# Reshaping a nanobody against ribosomal protein bS6

A lone tryptophan sat on a strand of the target, bS6, a small ribosomal subunit protein from Desulfovibrionales. Around it lay a surface of leucines, tyrosines and charged side chains, faced by the nanobody that served as the binder.

Target: MVNKYEALLLFHPEVGTDGRRETLDKFAGVINSQGGQIVEEDDWGKRTLAYPIQKVTRGHYVRLEFALEGTAVTELERRIRITDGIMKFLTVKLADNFEPQAEEAA

Starting nanobody: QVQLVESGGGLVQAGGSLRLSCAASGYTDSIFAMGWYRQAPGKERELVAGIYVPGGRPYYADSVKGRFTISRDNAKNTVYLQMNSLKPEDTAVYYCAADLLGENNGYYWGQGTQVTVSS

Modelled complex:
């Protein structure tokens, strides 16, 4: 069953634009290989953290909205967890039984 | 350790409103997100709404978007869920949840508060 999810990714500020793009493209590839698709990518930019992480006080937030089989989400999270440059992430399910074709970006 | 205490549940007619509160105490400085999940009998616990503490940005399950509003009182480490236009399918136990910085562990959970929406 394909569901809709949101992941908020917090990148280390030193990763830079090219590093973030490369990383996001790799995650999109994982999602696509499992029969899912990216619904939306929102770059929230660099923000001051309410609490320091790894001795930095700023981080770069990117929000991904994506369609994916529920059984594949754990593997995506595992891949995110081992990715250098991501300091924190959170994945939440927004909808069950989502129809990605209605929101497809061509 | 974080402790979460919910309040505000009850019985309400369809179309009515309720406001839930969740107060966090203990080691609250590292909360990354706070929010609400719900579980109806025989169903899995599901997201209702949350708020990312950095920046204060809310997120919502599609089924409640436009009807529910989450907010946070930073000074009191309390989140509120305003539930409008309630439907019988909103009937569930509502659990406050907190995700903490530092690890990708599971959530801390409150004890739950029952919301019952009658037709």
């Amino acid at each position: 069953m394909v569901n809709k999810y949101e992941a908020l990714l917090l990148f280390h500020p030193e990763v830079g634009t090219d590093g973030r793009r490369e990383t996001l493209d790799k995650f999109a590839g994982v999602i696509n290989s499992q029969g899912g698709q990216i619904v939306e990518e929102d770059d929230w930019g660099k923000r001051t953290l309410a609490y320091p992480i790894q001795k930095v006080t700023r981080g770069h937030y990117v929000r991904l909205e994506f369609a994916l089989e529920g059984t594949a989400v754990t593997e995506l999270e595992r891949r995110i967890r081992i990715t250098d440059g991501i300091m924190k992430f959170l994945t939440v399910k927004l909808a069950d039984n989502f129809e990605p074709q209605a929101e497809e970006a061509a | 350790q974080v402790q979460l205490v919910e309040s505000g549940g009850g019985l309400v007619q369809a179309g009515g409103s309720l406001r839930l509160s969740c107060a966090a105490s203990g080691y609250t400085d590292s909360i990354f997100a706070m929010g609400w999940y719900r579980q109806a009998p025989g169903k899995e616990r599901e997201l209702v709404a949350g708020i990312y503490v950095p920046g204060g940005r809310p997120y919502y399950a599609d089924s409640v978007k436009g009807r529910f509003t989450i907010s946070r009182d930073n000074a009191k480490n309390t989140v509120y869920l305003q539930m409008n236009s309630l439907k019988p399918e909103d009937t569930a136990v509502y659990y406050c949840a907190a995700d903490l910085l530092g690890e990708n562990n599971g959530y801390y959970w409150g004890q739950g508060t029952q919301v019952t929406v009658s037709s």

Every structure and change in binding described here was predicted, and none was measured. Residues are numbered sequentially along each chain, without an antibody numbering scheme. All swaps were in the binder, and each mutant was built from and compared with the best design so far.

## 1. F32L

F32L, in CDR1, had a large negative predicted effect. The phenylalanine had rested against target L8, Y61, K88 and L90, whereas the mutant could not be placed reliably. Leucine is also hydrophobic, but probably lacked the breadth to span that patch.

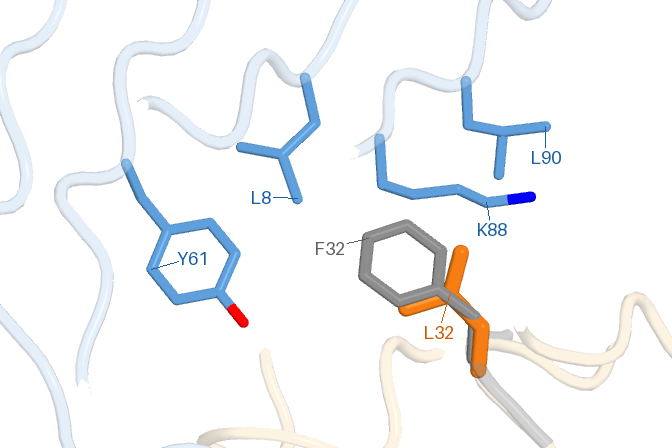
F32L laid onto the earlier pose by target L8, Y61, K88 and L90, with the old side chain gray, the new one orange and target residues blue. Dashes in these pictures mark polar contacts in a single prediction; the text follows the consensus of the predictions, so the two can differ.

## 2. P54L and Y59L

Together, these CDR2 swaps were expected to reduce affinity. L54 kept proline's contact with target Y61 and added target R47, while binder S30 reached target Y51. However, L59 only grazed target V92, where tyrosine had packed, a loss that may have outweighed the gains.

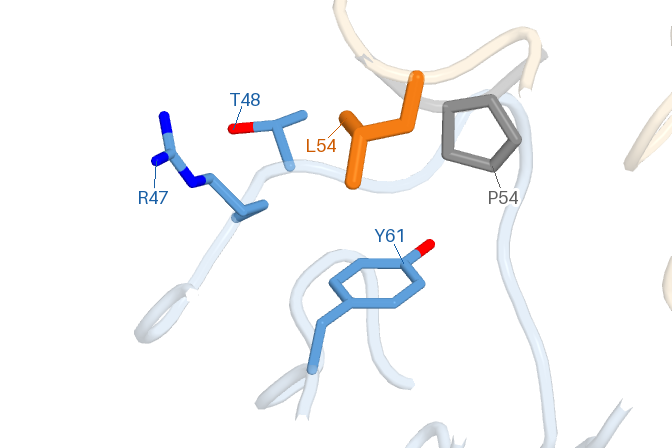
P54L beside target R47, T48 and Y61.

## 3. Y52L and R57S

The predicted effect of this CDR2 pair was strongly negative. Y52 had hydrogen-bonded to target E6 and lain against target L8, L90 and the tryptophan, W44, which binder R57 also touched. No dependable pose emerged, and either swap could have been responsible.

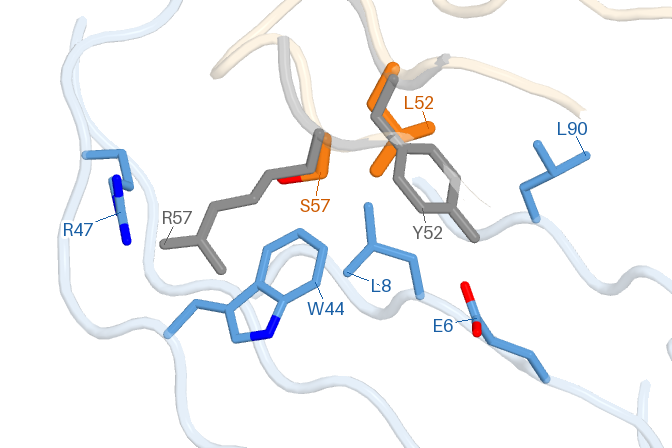
Y52L and R57S laid onto the earlier pose near target E6, L8, W44, R47 and L90.

## 4. Y52M

Y52M alone was expected to reduce affinity sharply. The binder's placement again became uncertain. Methionine has neither a flat ring to set against target W44 nor a hydroxyl for target E6, so it probably replaced tyrosine poorly in both roles.

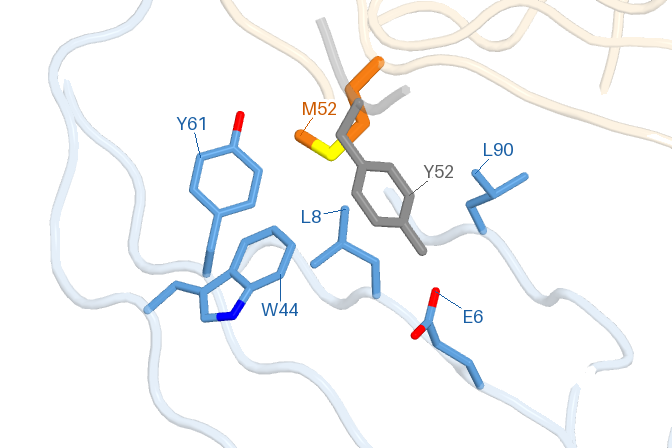
Y52M among target E6, L8, W44, Y61 and L90.

## 5. R57E and D99P

Combining R57E in CDR2 with D99P in CDR3 had a negative predicted effect. E57 turned a like-charge encounter with target R47 into a salt bridge. P99 touched target L90 but gave up aspartate's salt bridge to target K88. Binder L100 also lost its backbone hydrogen bond to that lysine, and binder L101 left target Y51 and I53, suggesting that proline had distorted CDR3.

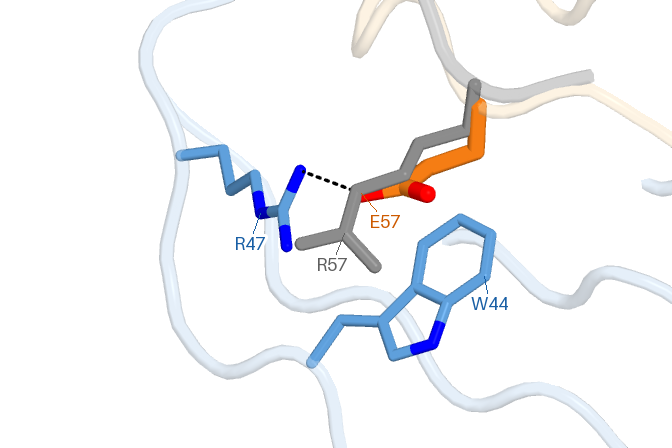
R57E next to target W44 and R47.

## 6. G55P

G55P, in CDR2, was expected to enhance affinity. Glycine had made no lasting contact, whereas proline settled against target W44 and R47 and may also have stiffened the loop. Binder S30 gained contact with target Y51, while binder P54 left target Y61. This mutant became the best design so far.

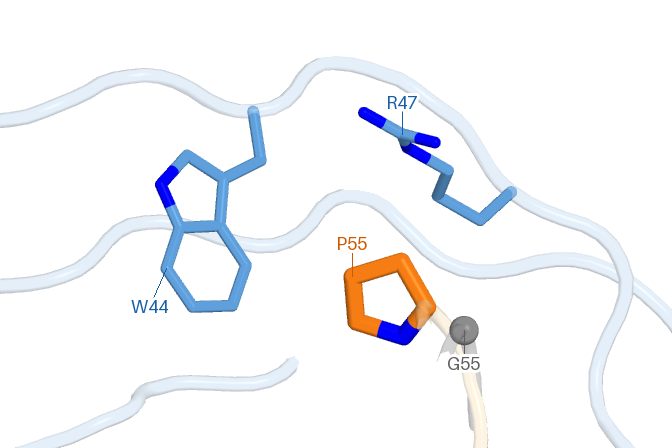
G55P alongside target W44 and R47.

## 7. P54F and L101Y

With P54F in CDR2 and L101Y in CDR3, the predicted effect was neutral. F54 extended proline's contact with target A50 to target T48 and L49, and made a backbone hydrogen bond to target Y61. Y101 stayed on target Y51 but traded target K88 for I53. The extra contacts brought no evident benefit, and neither swap was kept.

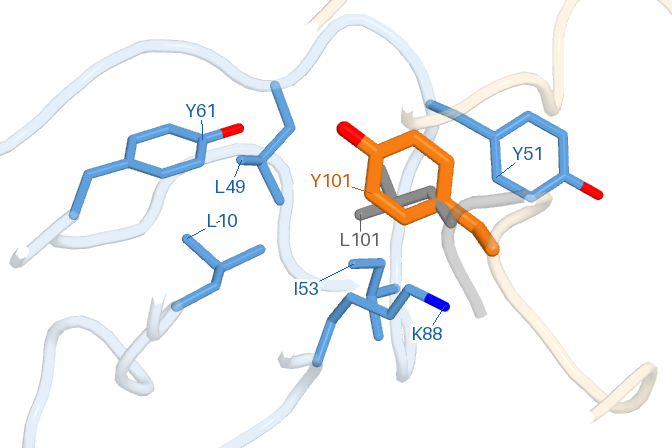
L101Y amid target L10, L49, Y51, I53, Y61 and K88.

## 8. P55G and Y107W

Pairing P55G in CDR2 with Y107W in CDR3 was expected to reduce affinity. The restored glycine lost target W44 and R47 and merely brushed target Y61, while W107 lay on target L90 as tyrosine had. Given mutant 6, removing proline was the likelier cause.

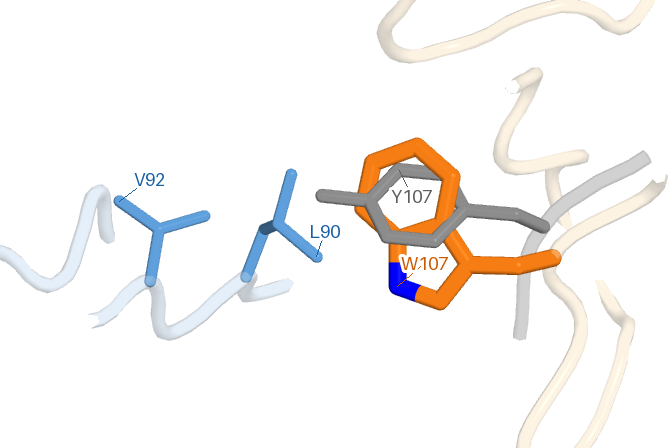
Y107W near target L90 and V92.

## 9. R57Q and G102W

R57Q in CDR2 and G102W in CDR3 left predicted affinity about the same. Glutamine, like arginine, leaned on target W44, and the new tryptophan only skimmed target Y51. Binder P54 and P55 gained contacts with target Y61, but binder Y107 left target L90. The added bulk seemed to find little to fill, and the pair was dropped.

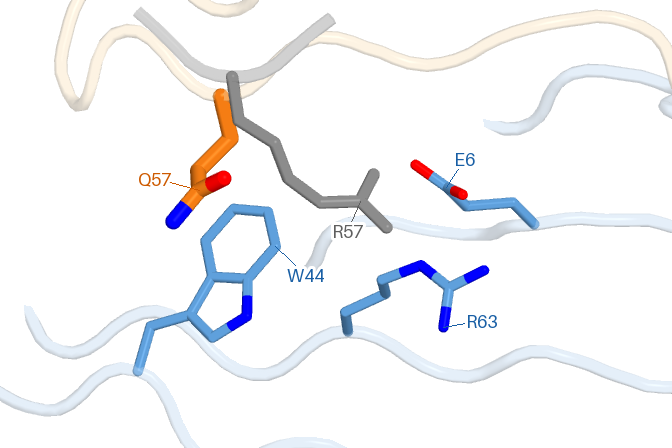
R57Q with target E6, W44 and R63.

## 10. N105E

No appreciable change in affinity was expected from N105E, in CDR3. Asparagine had no steady partner, and glutamate hardly reached target K88, forming no salt bridge despite the opposite charge. Binder P54 gained target Y61 while binder Y107 lost target L90. N105 was retained.

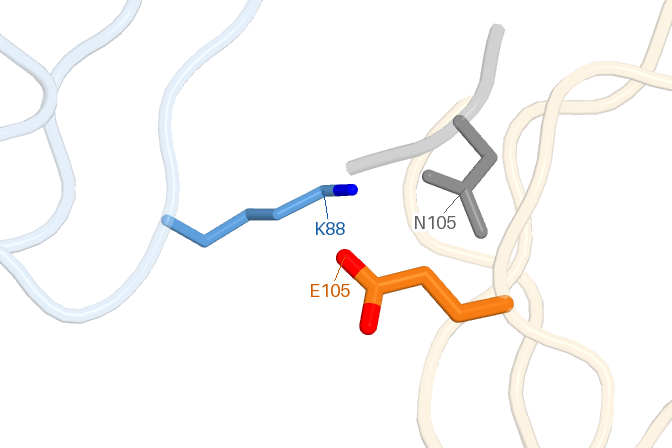
N105E near target K88, with the old binder laid onto the new pose.

## 11. Y59H

On its own, Y59H in CDR2 had a negative predicted effect. Histidine contacted target E6 instead of target V92. As with leucine in mutant 2, a smaller side chain apparently failed to cover the hydrophobic valine.

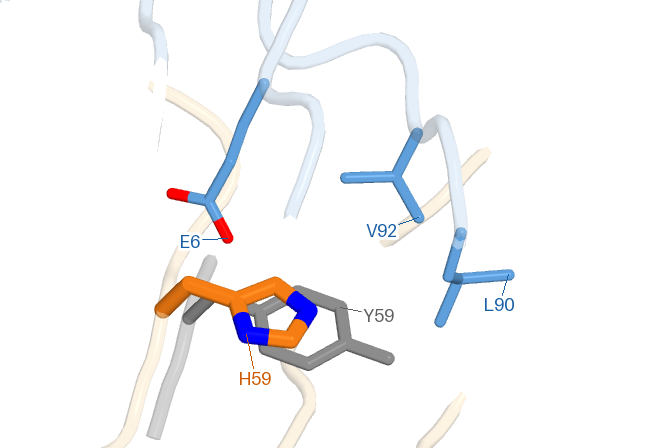
Y59H beside target E6, L90 and V92.

## 12. Y52H

For Y52H, in CDR2, the predicted effect was large and negative. Histidine still hydrogen-bonded to target E6 and touched target L8 and W44, losing only the packing against E6. That difference hardly explained so large a drop, though the smaller, more polar ring may have filled the site less well.

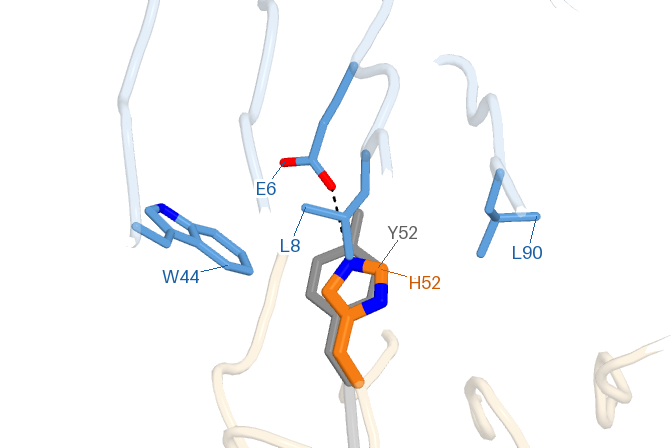
Y52H among target E6, L8, W44 and L90.

## 13. R57I and L101F

R57I in CDR2 with L101F in CDR3 was expected to enhance affinity. Isoleucine offered target W44 a purely hydrophobic partner, and phenylalanine kept target K88 while shifting from target Y51 to I53. Binder P54 gained a backbone hydrogen bond to target Y61. Better nonpolar packing was a plausible cause, though neither swap was tested alone. Both entered the best design so far.

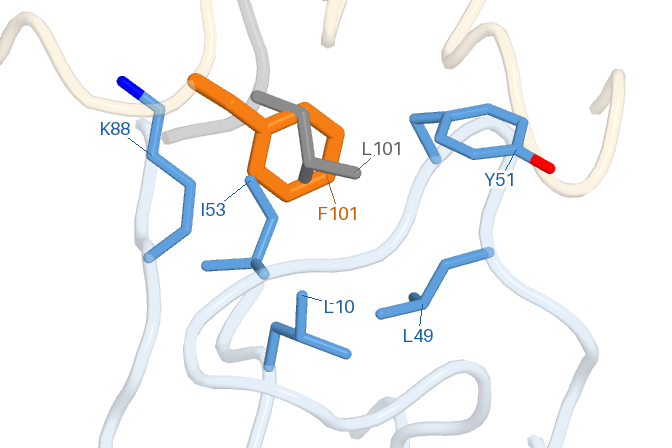
L101F amid target L10, L49, Y51, I53 and K88.

## 14. Y52V and Y59W

These two CDR2 swaps were expected to reduce affinity greatly. The tyrosines had covered target E6, L8, W44 and V92, and the mutant had no trustworthy pose. Earlier results at binder position 52 pointed to the valine, leaving the effect of W59 unresolved.

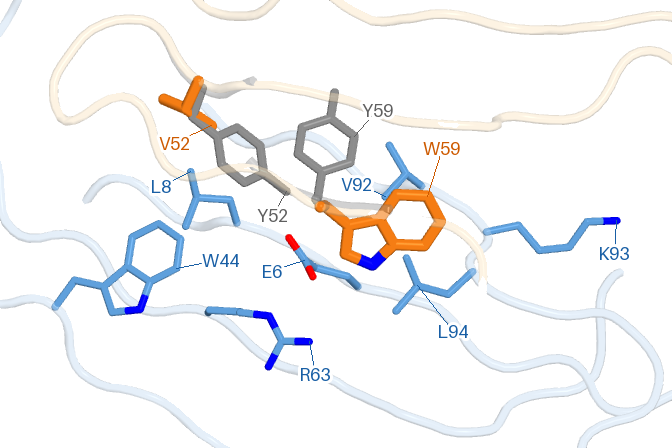
Y52V and Y59W laid onto the earlier pose by target E6, L8, W44, R63, V92, K93 and L94.

## 15. Y52A

Y52A, in CDR2, carried a strongly negative predicted effect. Its binding position could not be settled. A methyl group could neither hydrogen-bond to target E6 nor plausibly fill the space between target L8 and W44.

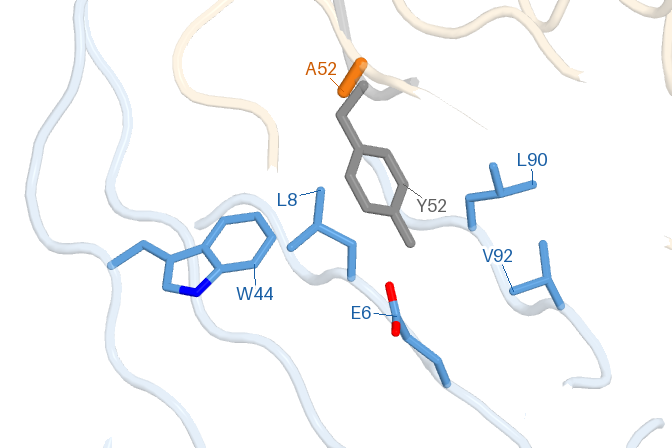
Y52A laid onto the earlier pose near target E6, L8, W44, L90 and V92.

## 16. P54A and D99N

The predicted effect of P54A in CDR2 with D99N in CDR3 was positive. Alanine kept target A50 and added target L49, though the backbone hydrogen bond to target Y61 disappeared. N99 stayed on target L90 and replaced the salt bridge to target K88 with a hydrogen bond.

Binder N104 now touched target F89, and binder N105 hydrogen-bonded to target E77 and the backbone of target T91. These gains may have outweighed binder P55 leaving target W44 and binder Y107 leaving target L90. Both swaps were kept, their separate contributions unknown.

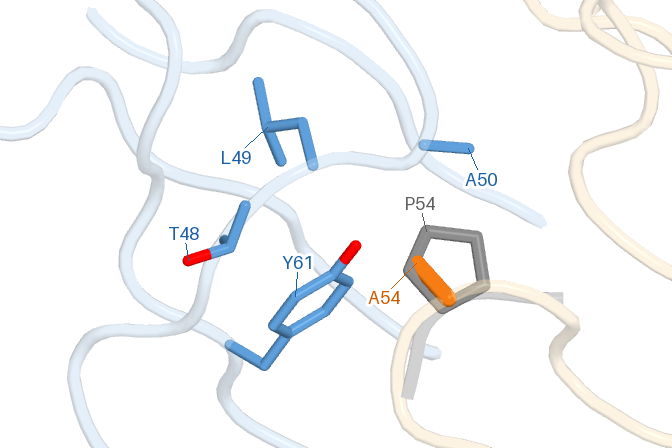
P54A beside target T48, L49, A50 and Y61.

## What this target wants from a binder

Mutant 16 was the best overall, carrying P54A, G55P, R57I, D99N and L101F. It had a confidently modelled interface and was expected to enhance affinity greatly over the start.

Final nanobody: QVQLVESGGGLVQAGGSLRLSCAASGYTDSIFAMGWYRQAPGKERELVAGIYVAPGIPYYADSVKGRFTISRDNAKNTVYLQMNSLKPEDTAVYYCAANLFGENNGYYWGQGTQVTVSS

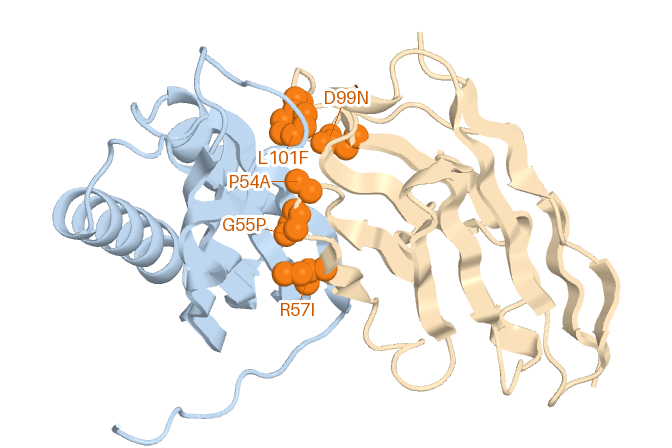
The final complex, with the target pale blue, the binder pale orange and side chains that differ from the start as orange spheres.

The predictions favored three aromatic anchors in the binder: F32 over target L8, Y61, K88 and L90; Y52 against target L8 and W44, hydrogen-bonded to target E6; and Y59 on target V92. In the framework, binder L47 also covered target V92, and binder D62 paired with target K4, though neither was varied.

Around these anchors, proline was favored at binder position 55. With support only from paired swaps, so were a small residue at 54, hydrophobic residues at 57 and 101, and asparagine at 99, facing target K88.

The predictions argued against replacing Y52, shrinking F32 or Y59 and, less certainly, putting proline at 99, beside the CDR3 backbone that held target K88. Extra bulk at binder position 102 or a negative charge at 105 offered no apparent gain.